# Reshaping a nanobody against a DUF7674 family protein from Olsenella

Target sequence: MLLEVFRSKESELNEGLLGSFPEIKSEFESYVSWQDGMETGAFLTYGDVFRSHVERALTTGDSVFHERTADFIENLFLTGDDYATSVVYVGVLEGLKADCDNEKVRAFLKPVTRKQFEELVY

Starting nanobody (VHH) sequence: QVQLQESGGGLVQPGGSLRLSCAASGRTDGISAMSWFRQAPGKEREFVAVAIRSIDRTFYADSVQGRFTVSRDDAKNTVYLQMNSLKPEDTAVYYCAIVQRRRGGRSSQYWGQGTQVTVSA

Here is the predicted structure of the unmutated complex.
Amino acid sequence: MLLEVFRSKESELNEGLLGSFPEIKSEFESYVSWQDGMETGAFLTYGDVFRSHVERALTTGDSVFHERTADFIENLFLTGDDYATSVVYVGVLEGLKADCDNEKVRAFLKPVTRKQFEELVY
Amino acid sequence: QVQLQESGGGLVQPGGSLRLSCAASGRTDGISAMSWFRQAPGKEREFVAVAIRSIDRTFYADSVQGRFTVSRDDAKNTVYLQMNSLKPEDTAVYYCAIVQRRRGGRSSQYWGQGTQVTVSA
Repeated sequence: MLLEVFRSKESELNEGLLGSFPEIKSEFESYVSWQDGMETGAFLTYGDVFRSHVERALTTGDSVFHERTADFIENLFLTGDDYATSVVYVGVLEGLKADCDNEKVRAFLKPVTRKQFEELVY
Repeated sequence: QVQLQESGGGLVQPGGSLRLSCAASGRTDGISAMSWFRQAPGKEREFVAVAIRSIDRTFYADSVQGRFTVSRDDAKNTVYLQMNSLKPEDTAVYYCAIVQRRRGGRSSQYWGQGTQVTVSA
């Protein structure tokens, strides 16, 4: 009865991530097993697990994964949820801008996300 | 490797104001987000506000929008939370948190010990 009555934003974001990207589940579960499980901070799960899959897809040219990523992130921005938006900025976009070929990243992003990606000051 | 120290909590009447501070020390390069969370008794920890350096923007939980203002002083590695028009439902332990990202490396999130804010008549 206790904690399940009031889900955290962390759990909500992590469940949404796994729902949209079931293929990352094994790595996700390994990553959070020594932490707070589904309550593990979304800055970390999006930053270390999700983003690493995005980066690997850039390396392998997996355009289907990029399209799914672009839709997922764009939808998070469109929700207007400030915490979800901050997780995308800090967990995902900052790292992509810092560590990846920015033209390749820009090319698969949808309009709202692309604008925000371009405005990041590294 | 990063230590966080919150201050500024206390007891205040409804409608009052408090200003929280959180200073980061240690290996502070690469701090991206400086944020505030809170946890009331019997409830899950919830997001309150974040200041993001890379886009120079702040974001807030709906429950505090318009009443709280987060700001940061990057020279001091310090984040502030100005809390105005306080309500009894703002009563909680307030935690500072930071996200640190190193180029090509993993993200880290660090938490302070918390500071109590009590809003009661």

The site on this DUF7674 protein was mostly helical, with hydrophobic residues (F43, L44, Y83, Y89, V90) bordered by acidic ones (D48, D82, E94). The nanobody's CDR2 lay along target S86, Y89 and V90, CDR1 reached V90 and E94, CDR3 extended over F43, L44 and D48, and framework residues F37 and F47 covered target Y83. Numbering is sequential along each chain and follows no antibody scheme.

All structures and binding effects here are computed estimates that only experiments could confirm. Each design was made from, and compared with, the parent sequence, meaning the best one up to that point.

## S32H + S108L

The first design was S32H + S108L, and predicted binding worsened. In CDR1, H32 kept the serine's hydrogen bond to target E94 and added contact with Y122. In CDR3, L108 only grazed target L44, as the serine had. These contacts did not explain the loss, and both changes were dropped.

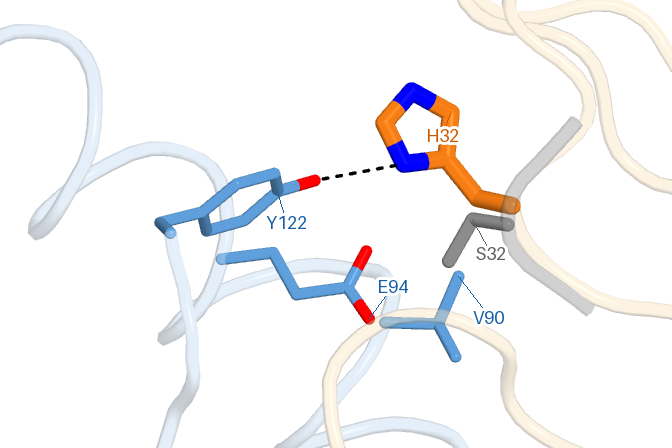
S32H near target V90, E94 and Y122, with the old side chain in gray, the new one in orange and target residues in blue. The close-ups each come from a single predicted structure, whose polar contacts are dashed; the description keeps to bonds found in a majority of the models.

## R106Y

Once R106Y was introduced, the nanobody was predicted to bind neither more tightly nor more weakly. This CDR3 arginine had formed a salt bridge with target D48, whereas the tyrosine lay against both D48 and Y31. The salt bridge therefore seemed replaceable, perhaps because aromatic contact compensated. The parent sequence stayed.

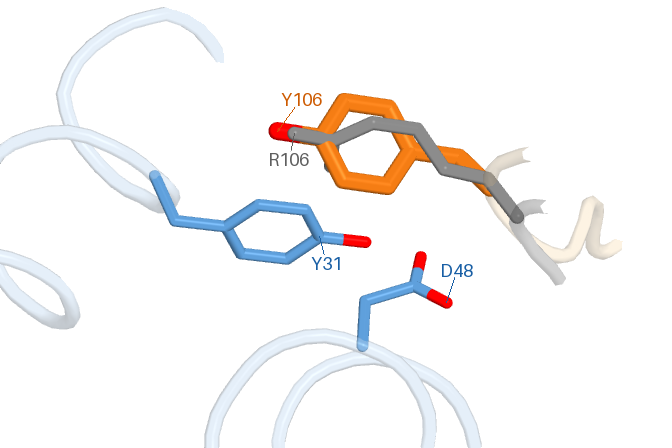
R106Y beside target Y31 and D48.

## A33W + G105D

According to the prediction, A33W + G105D bound far worse than the parent sequence. No reliable complex emerged, so the new contacts were unknown. A33 in CDR1 had rested on target V90, possibly leaving no room for tryptophan. G105 in CDR3 had only brushed target R51, but aspartate could have restricted the loop. Either change might have been responsible.

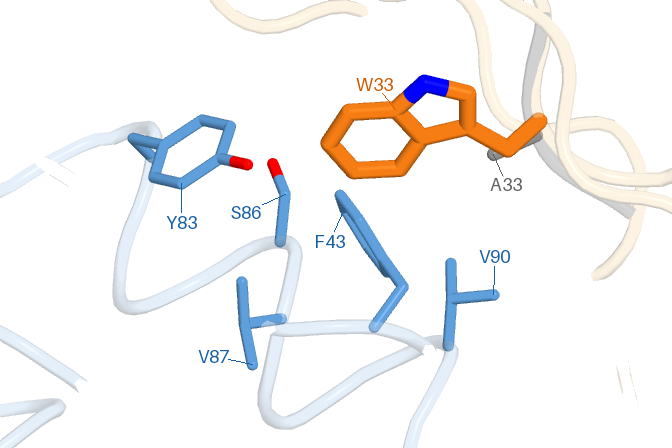
A33W among target F43, Y83, S86, V87 and V90.

## S32T + R106E

For S32T + R106E, the model expected binding to fall. T32 preserved the hydrogen bond to target E94 and fitted against that residue. E106 lost the salt bridge to target D48 and hardly reached it. Since tyrosine had been tolerated here, placing one acid near another was a plausible cost, although the threonine was not tested separately.

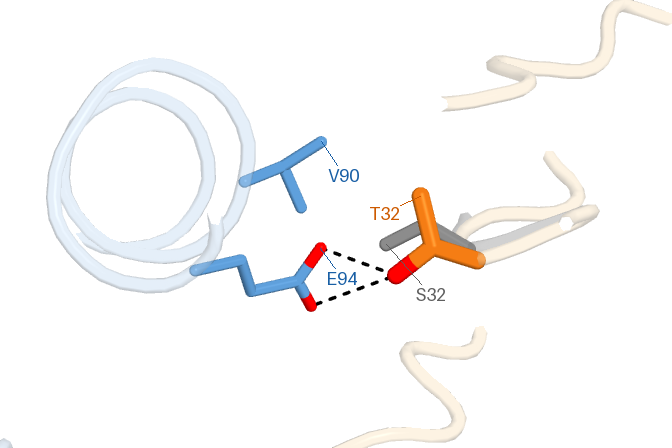
T32 from S32T, shown with target V90 and E94.

## S54W + R101Y

Next came S54W + R101Y, and computed binding weakened. In CDR2, W54 retained the backbone hydrogen bond to target V121 and lay against E94 and Y122, but lost the serine's hydrogen bond to E94. In CDR3, R101 had sat against target G95, while Y101 merely skimmed G95 and R51. Both losses may have counted, and the pair was discarded.

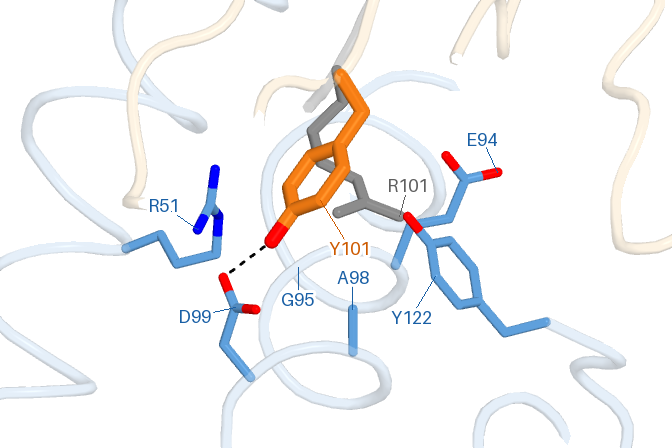
R101Y with target R51, E94, G95, A98, D99 and Y122.

## F59D + S108K

With F59D + S108K in place, the nanobody became a far weaker binder in the prediction, and no dependable arrangement of the complex was found. F59 in CDR2 had covered target D82, T85 and Y89, whereas S108 had been peripheral, just reaching target L44. Replacing a ring with a carboxylate beside D82 was the likelier problem, though the lysine could have contributed.

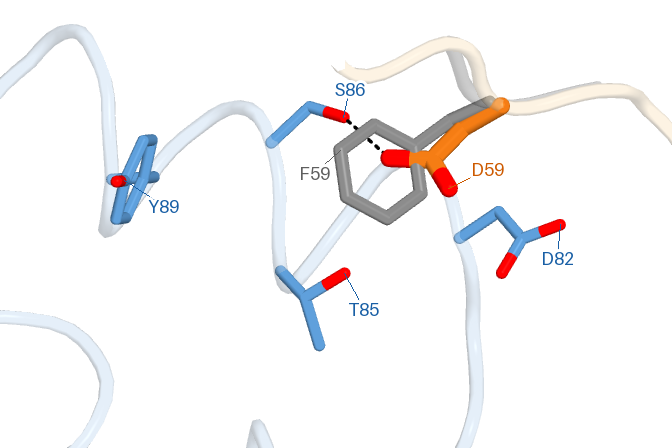
F59D facing target D82, T85, S86 and Y89.

## S32R

The S32R variant was predicted to bind better than the parent sequence. The serine's hydrogen bond to target E94 gave way to a long side chain lying against E94 and Y122. Binder R101 also gained a salt bridge to E94, and S107 met target L44, while R106 fitted less closely against D48. Greater reach and positive charge probably suited this acidic edge. S32R was carried forward.

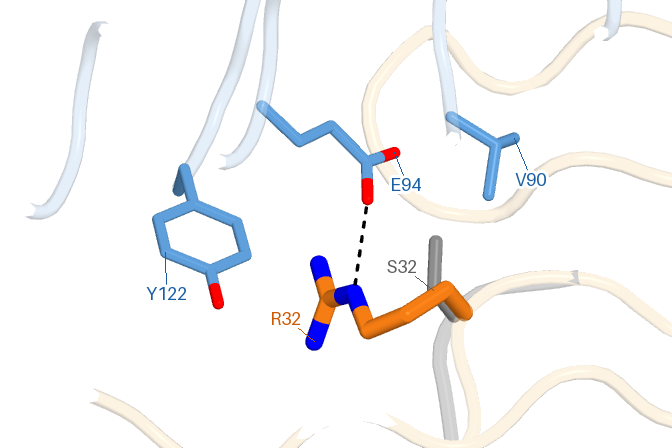
S32R alongside target V90, E94 and Y122.

## S107G

For S107G, the model expected binding to hold. Glycine gave up this CDR3 serine's contact with target L44 and its side-chain hydrogen bond to D48, but kept the backbone hydrogen bond to D48. Binder R106 settled against D48 again. The serine side chain appeared dispensable, but without a gain the parent sequence was retained.

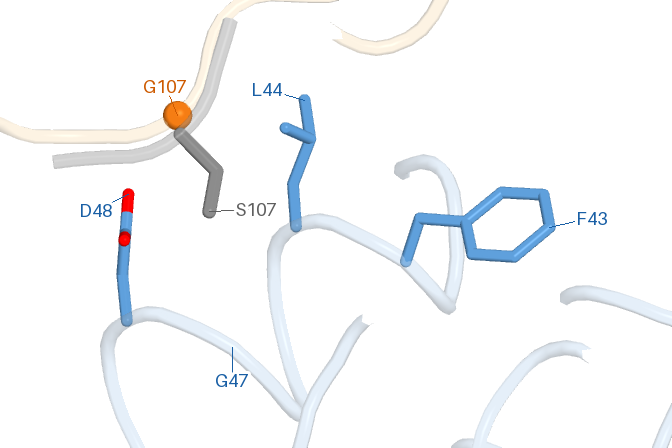
S107G next to target F43, L44, G47 and D48.

## R103W + S108M

The following design was R103W + S108M, and predicted binding declined. R103 in CDR3 had been at the fringe of target D99, and the tryptophan found no stable contact. M108 remained as marginal to target L44 as the serine. Both changes apparently added hydrophobic surface without burying it, and neither was kept.

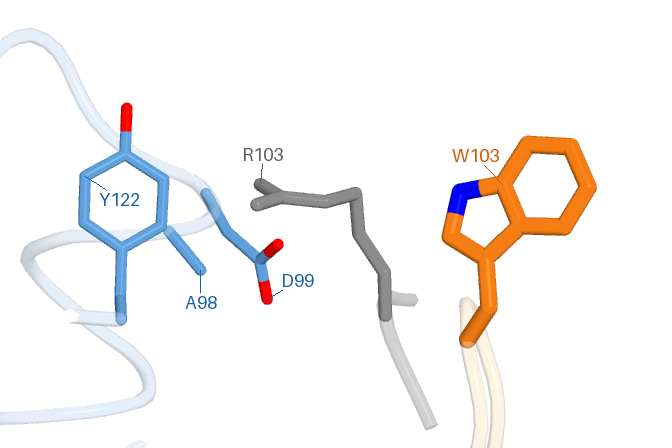
R103W in the vicinity of target A98, D99 and Y122.

## R32I + G105D

Once R32I + G105D was introduced, modelled binding became far weaker. I32 touched target V90 in place of E94 and Y122, and D105 lost the glycine's faint contact with target R51 without finding a lasting partner. The backbone hydrogen bond between binder S54 and target V121 also disappeared. Removing the beneficial arginine probably hurt, but G105D had now featured in both this and an earlier large loss.

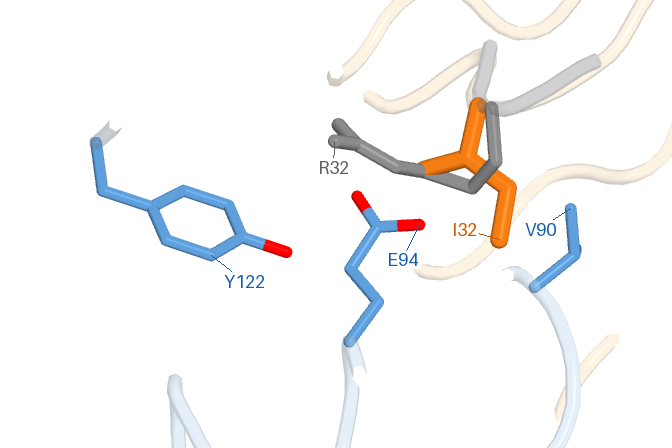
R32I with target V90, E94 and Y122.

## F59L + R101K

According to the prediction, F59L + R101K bound far worse than the parent sequence. L59 still met target D82 and T85 and picked up S86, but lost Y89. K101 lost the arginine's salt bridge to target E94 and hydrogen bond to the V90 backbone, yet remained near the positive R51. Though chemically conservative, these changes removed an aromatic face and a guanidinium group, either of which may have mattered.

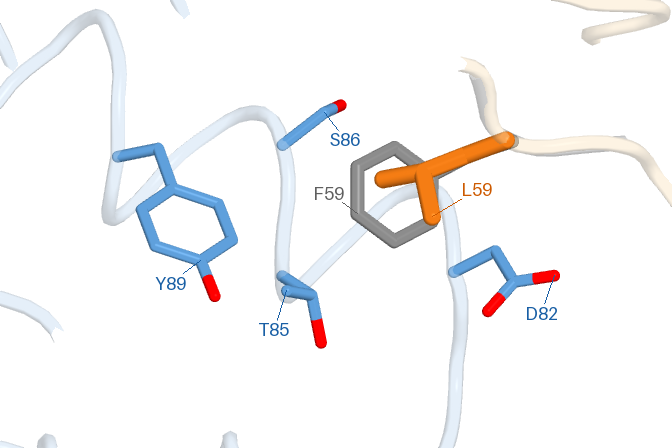
F59L against target D82, T85, S86 and Y89.

## F59R

For F59R, the model expected binding to fall steeply. The arginine formed a salt bridge with target D82 but gave up T85 and Y89, and the backbone of binder Y60 lost its hydrogen bond to D82. Even a further salt bridge, from binder R57 to target E119, did not compensate. This isolated change suggested that covering the helix with a ring mattered more than matching its charge.

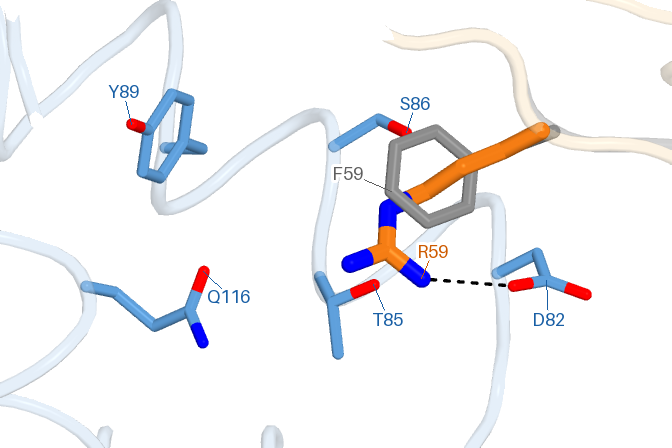
F59R amid target D82, T85, S86, Y89 and Q116.

## I52V + I55V

Then came I52V + I55V, both in CDR2, and predicted binding improved. V52 kept target V90 but withdrew from S86 and Y89, while V55 retained the isoleucine's contacts with Y89 and L120. Binder F59 gained target S86, and S107 lost L44. Slightly smaller branched residues may have let the loop seat more comfortably, although the contacts alone did not establish this. Both changes were carried forward.

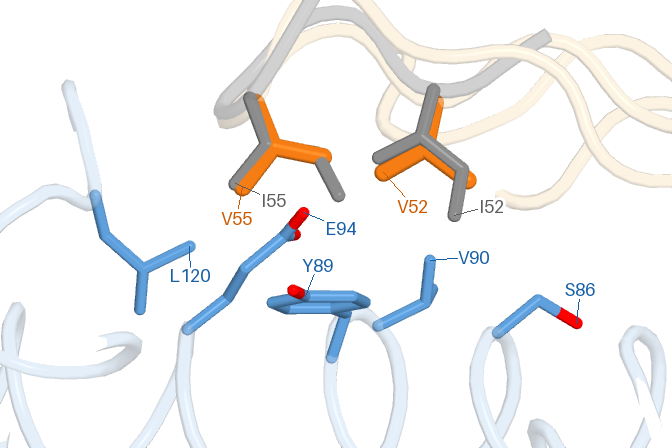
I52V and I55V with target S86, Y89, V90, E94 and L120.

## V99Y + S107G

With V99Y + S107G in place, the nanobody became a tighter binder in the prediction. In CDR3, Y99 kept the valine's contacts with target F43 and V90 and extended to L44. G107 retained only the backbone hydrogen bond to target D48. Binder A33 gained target F43, and R32 formed a salt bridge with E94 as R101 let go of E94 and the V90 backbone.

S107G alone had been neutral in an earlier parent sequence, so fuller coverage of this hydrophobic patch by tyrosine was the likelier source of the gain, perhaps helped by room the glycine left. Both changes were kept.

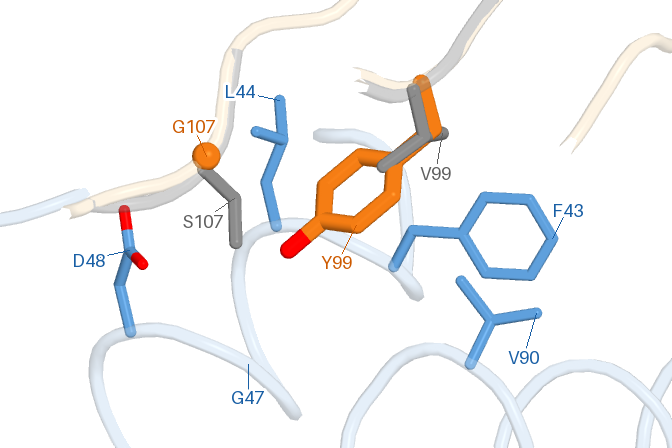
V99Y and S107G over target F43, L44, G47, D48 and V90.

## V52L + Y99T

The V52L + Y99T variant was predicted to bind far worse than the parent sequence. L52 contacted target Y89 instead of V90, and T99 kept F43 but lost L44 and V90. Binder A33 also came away from target F43 and V90. The pair seemed to undo the hydrophobic cluster around V90, though the blame could not be divided between them.

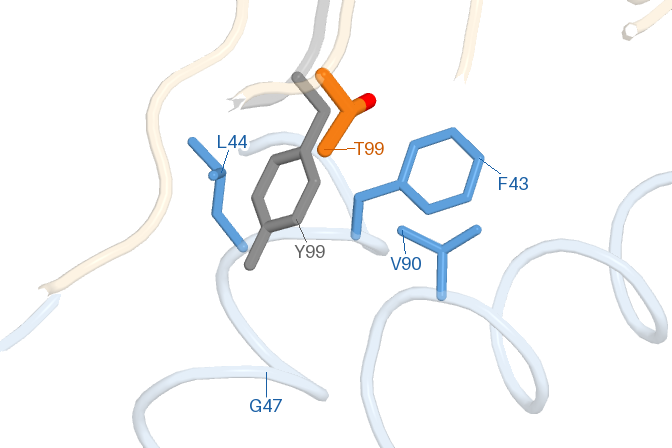
Y99T near target F43, L44, G47 and V90.

## R101Y

For R101Y, this time on its own, the model expected binding to fall. In this parent sequence, R101 formed a salt bridge with target D99 and a hydrogen bond with Y122, despite lying near R51. The tyrosine hydrogen-bonded to R51 and D99 and leaned on R51. Binder R103 took over the D99 salt bridge but lost Y122, and S54 lost target L120. Relieving the like-charge pairing apparently did not repay these losses, so the arginine stayed.

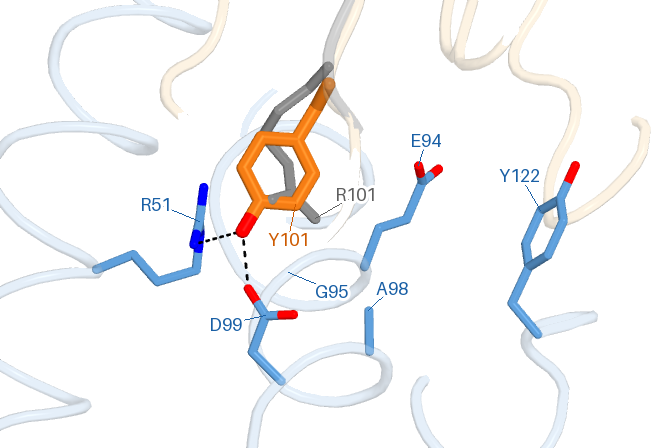
R101Y surrounded by target R51, E94, G95, A98, D99 and Y122.

## The resulting nanobody

The best design was S32R + I52V + I55V + V99Y + S107G. It was predicted to bind far better than the starting nanobody, with a confidently modelled interface.

Final sequence: QVQLQESGGGLVQPGGSLRLSCAASGRTDGIRAMSWFRQAPGKEREFVAVAVRSVDRTFYADSVQGRFTVSRDDAKNTVYLQMNSLKPEDTAVYYCAIYQRRRGGRGSQYWGQGTQVTVSA

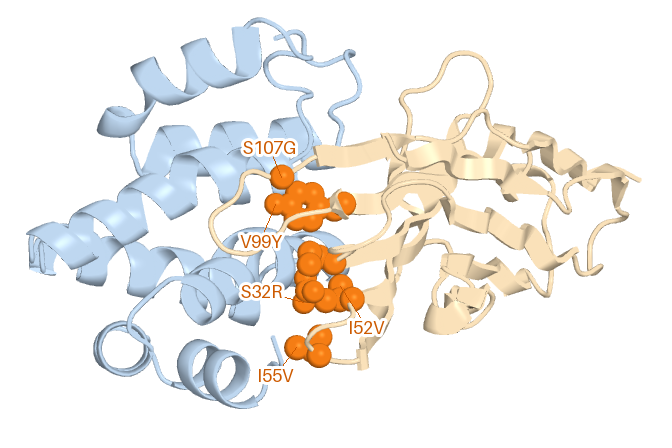
The whole final complex, with the target in pale blue, the binder in pale orange and side chains that differ from the start as orange spheres.

## What this target wants from a binder

The predictions favored a closely fitted hydrophobic center. Binder Y99 spanned target F43, L44 and V90, with small A33 and V52 beside it, V55 against target Y89 and L120, and F59 across D82, T85, S86 and Y89. Aromatic rings suited binder positions 59 and 99, and compact branched side chains suited 52 and 55. Framework F37 and F47 covered target Y83 but were never varied.

At the rim, the predictions favored arginine at binder positions 32 and 101, facing target E94, D99 and Y122. Binder S54 supplied a hydrogen bond to E94, and the backbones of S54, Y60 and G107 bonded to target V121, D82 and D48, respectively. Binder position 106 accepted arginine or tyrosine, and 107 serine or glycine.

The clearest things to avoid in the binder were trading F59 for a salt bridge and replacing R101 with tyrosine. With less certainty, because the changes came in pairs, the predictions also disfavored tryptophan at 33 or 54, leucine at 52, threonine at 99, acids at 59, 105 or 106, and added hydrophobic bulk at 103 or 108, where it found little target surface to cover.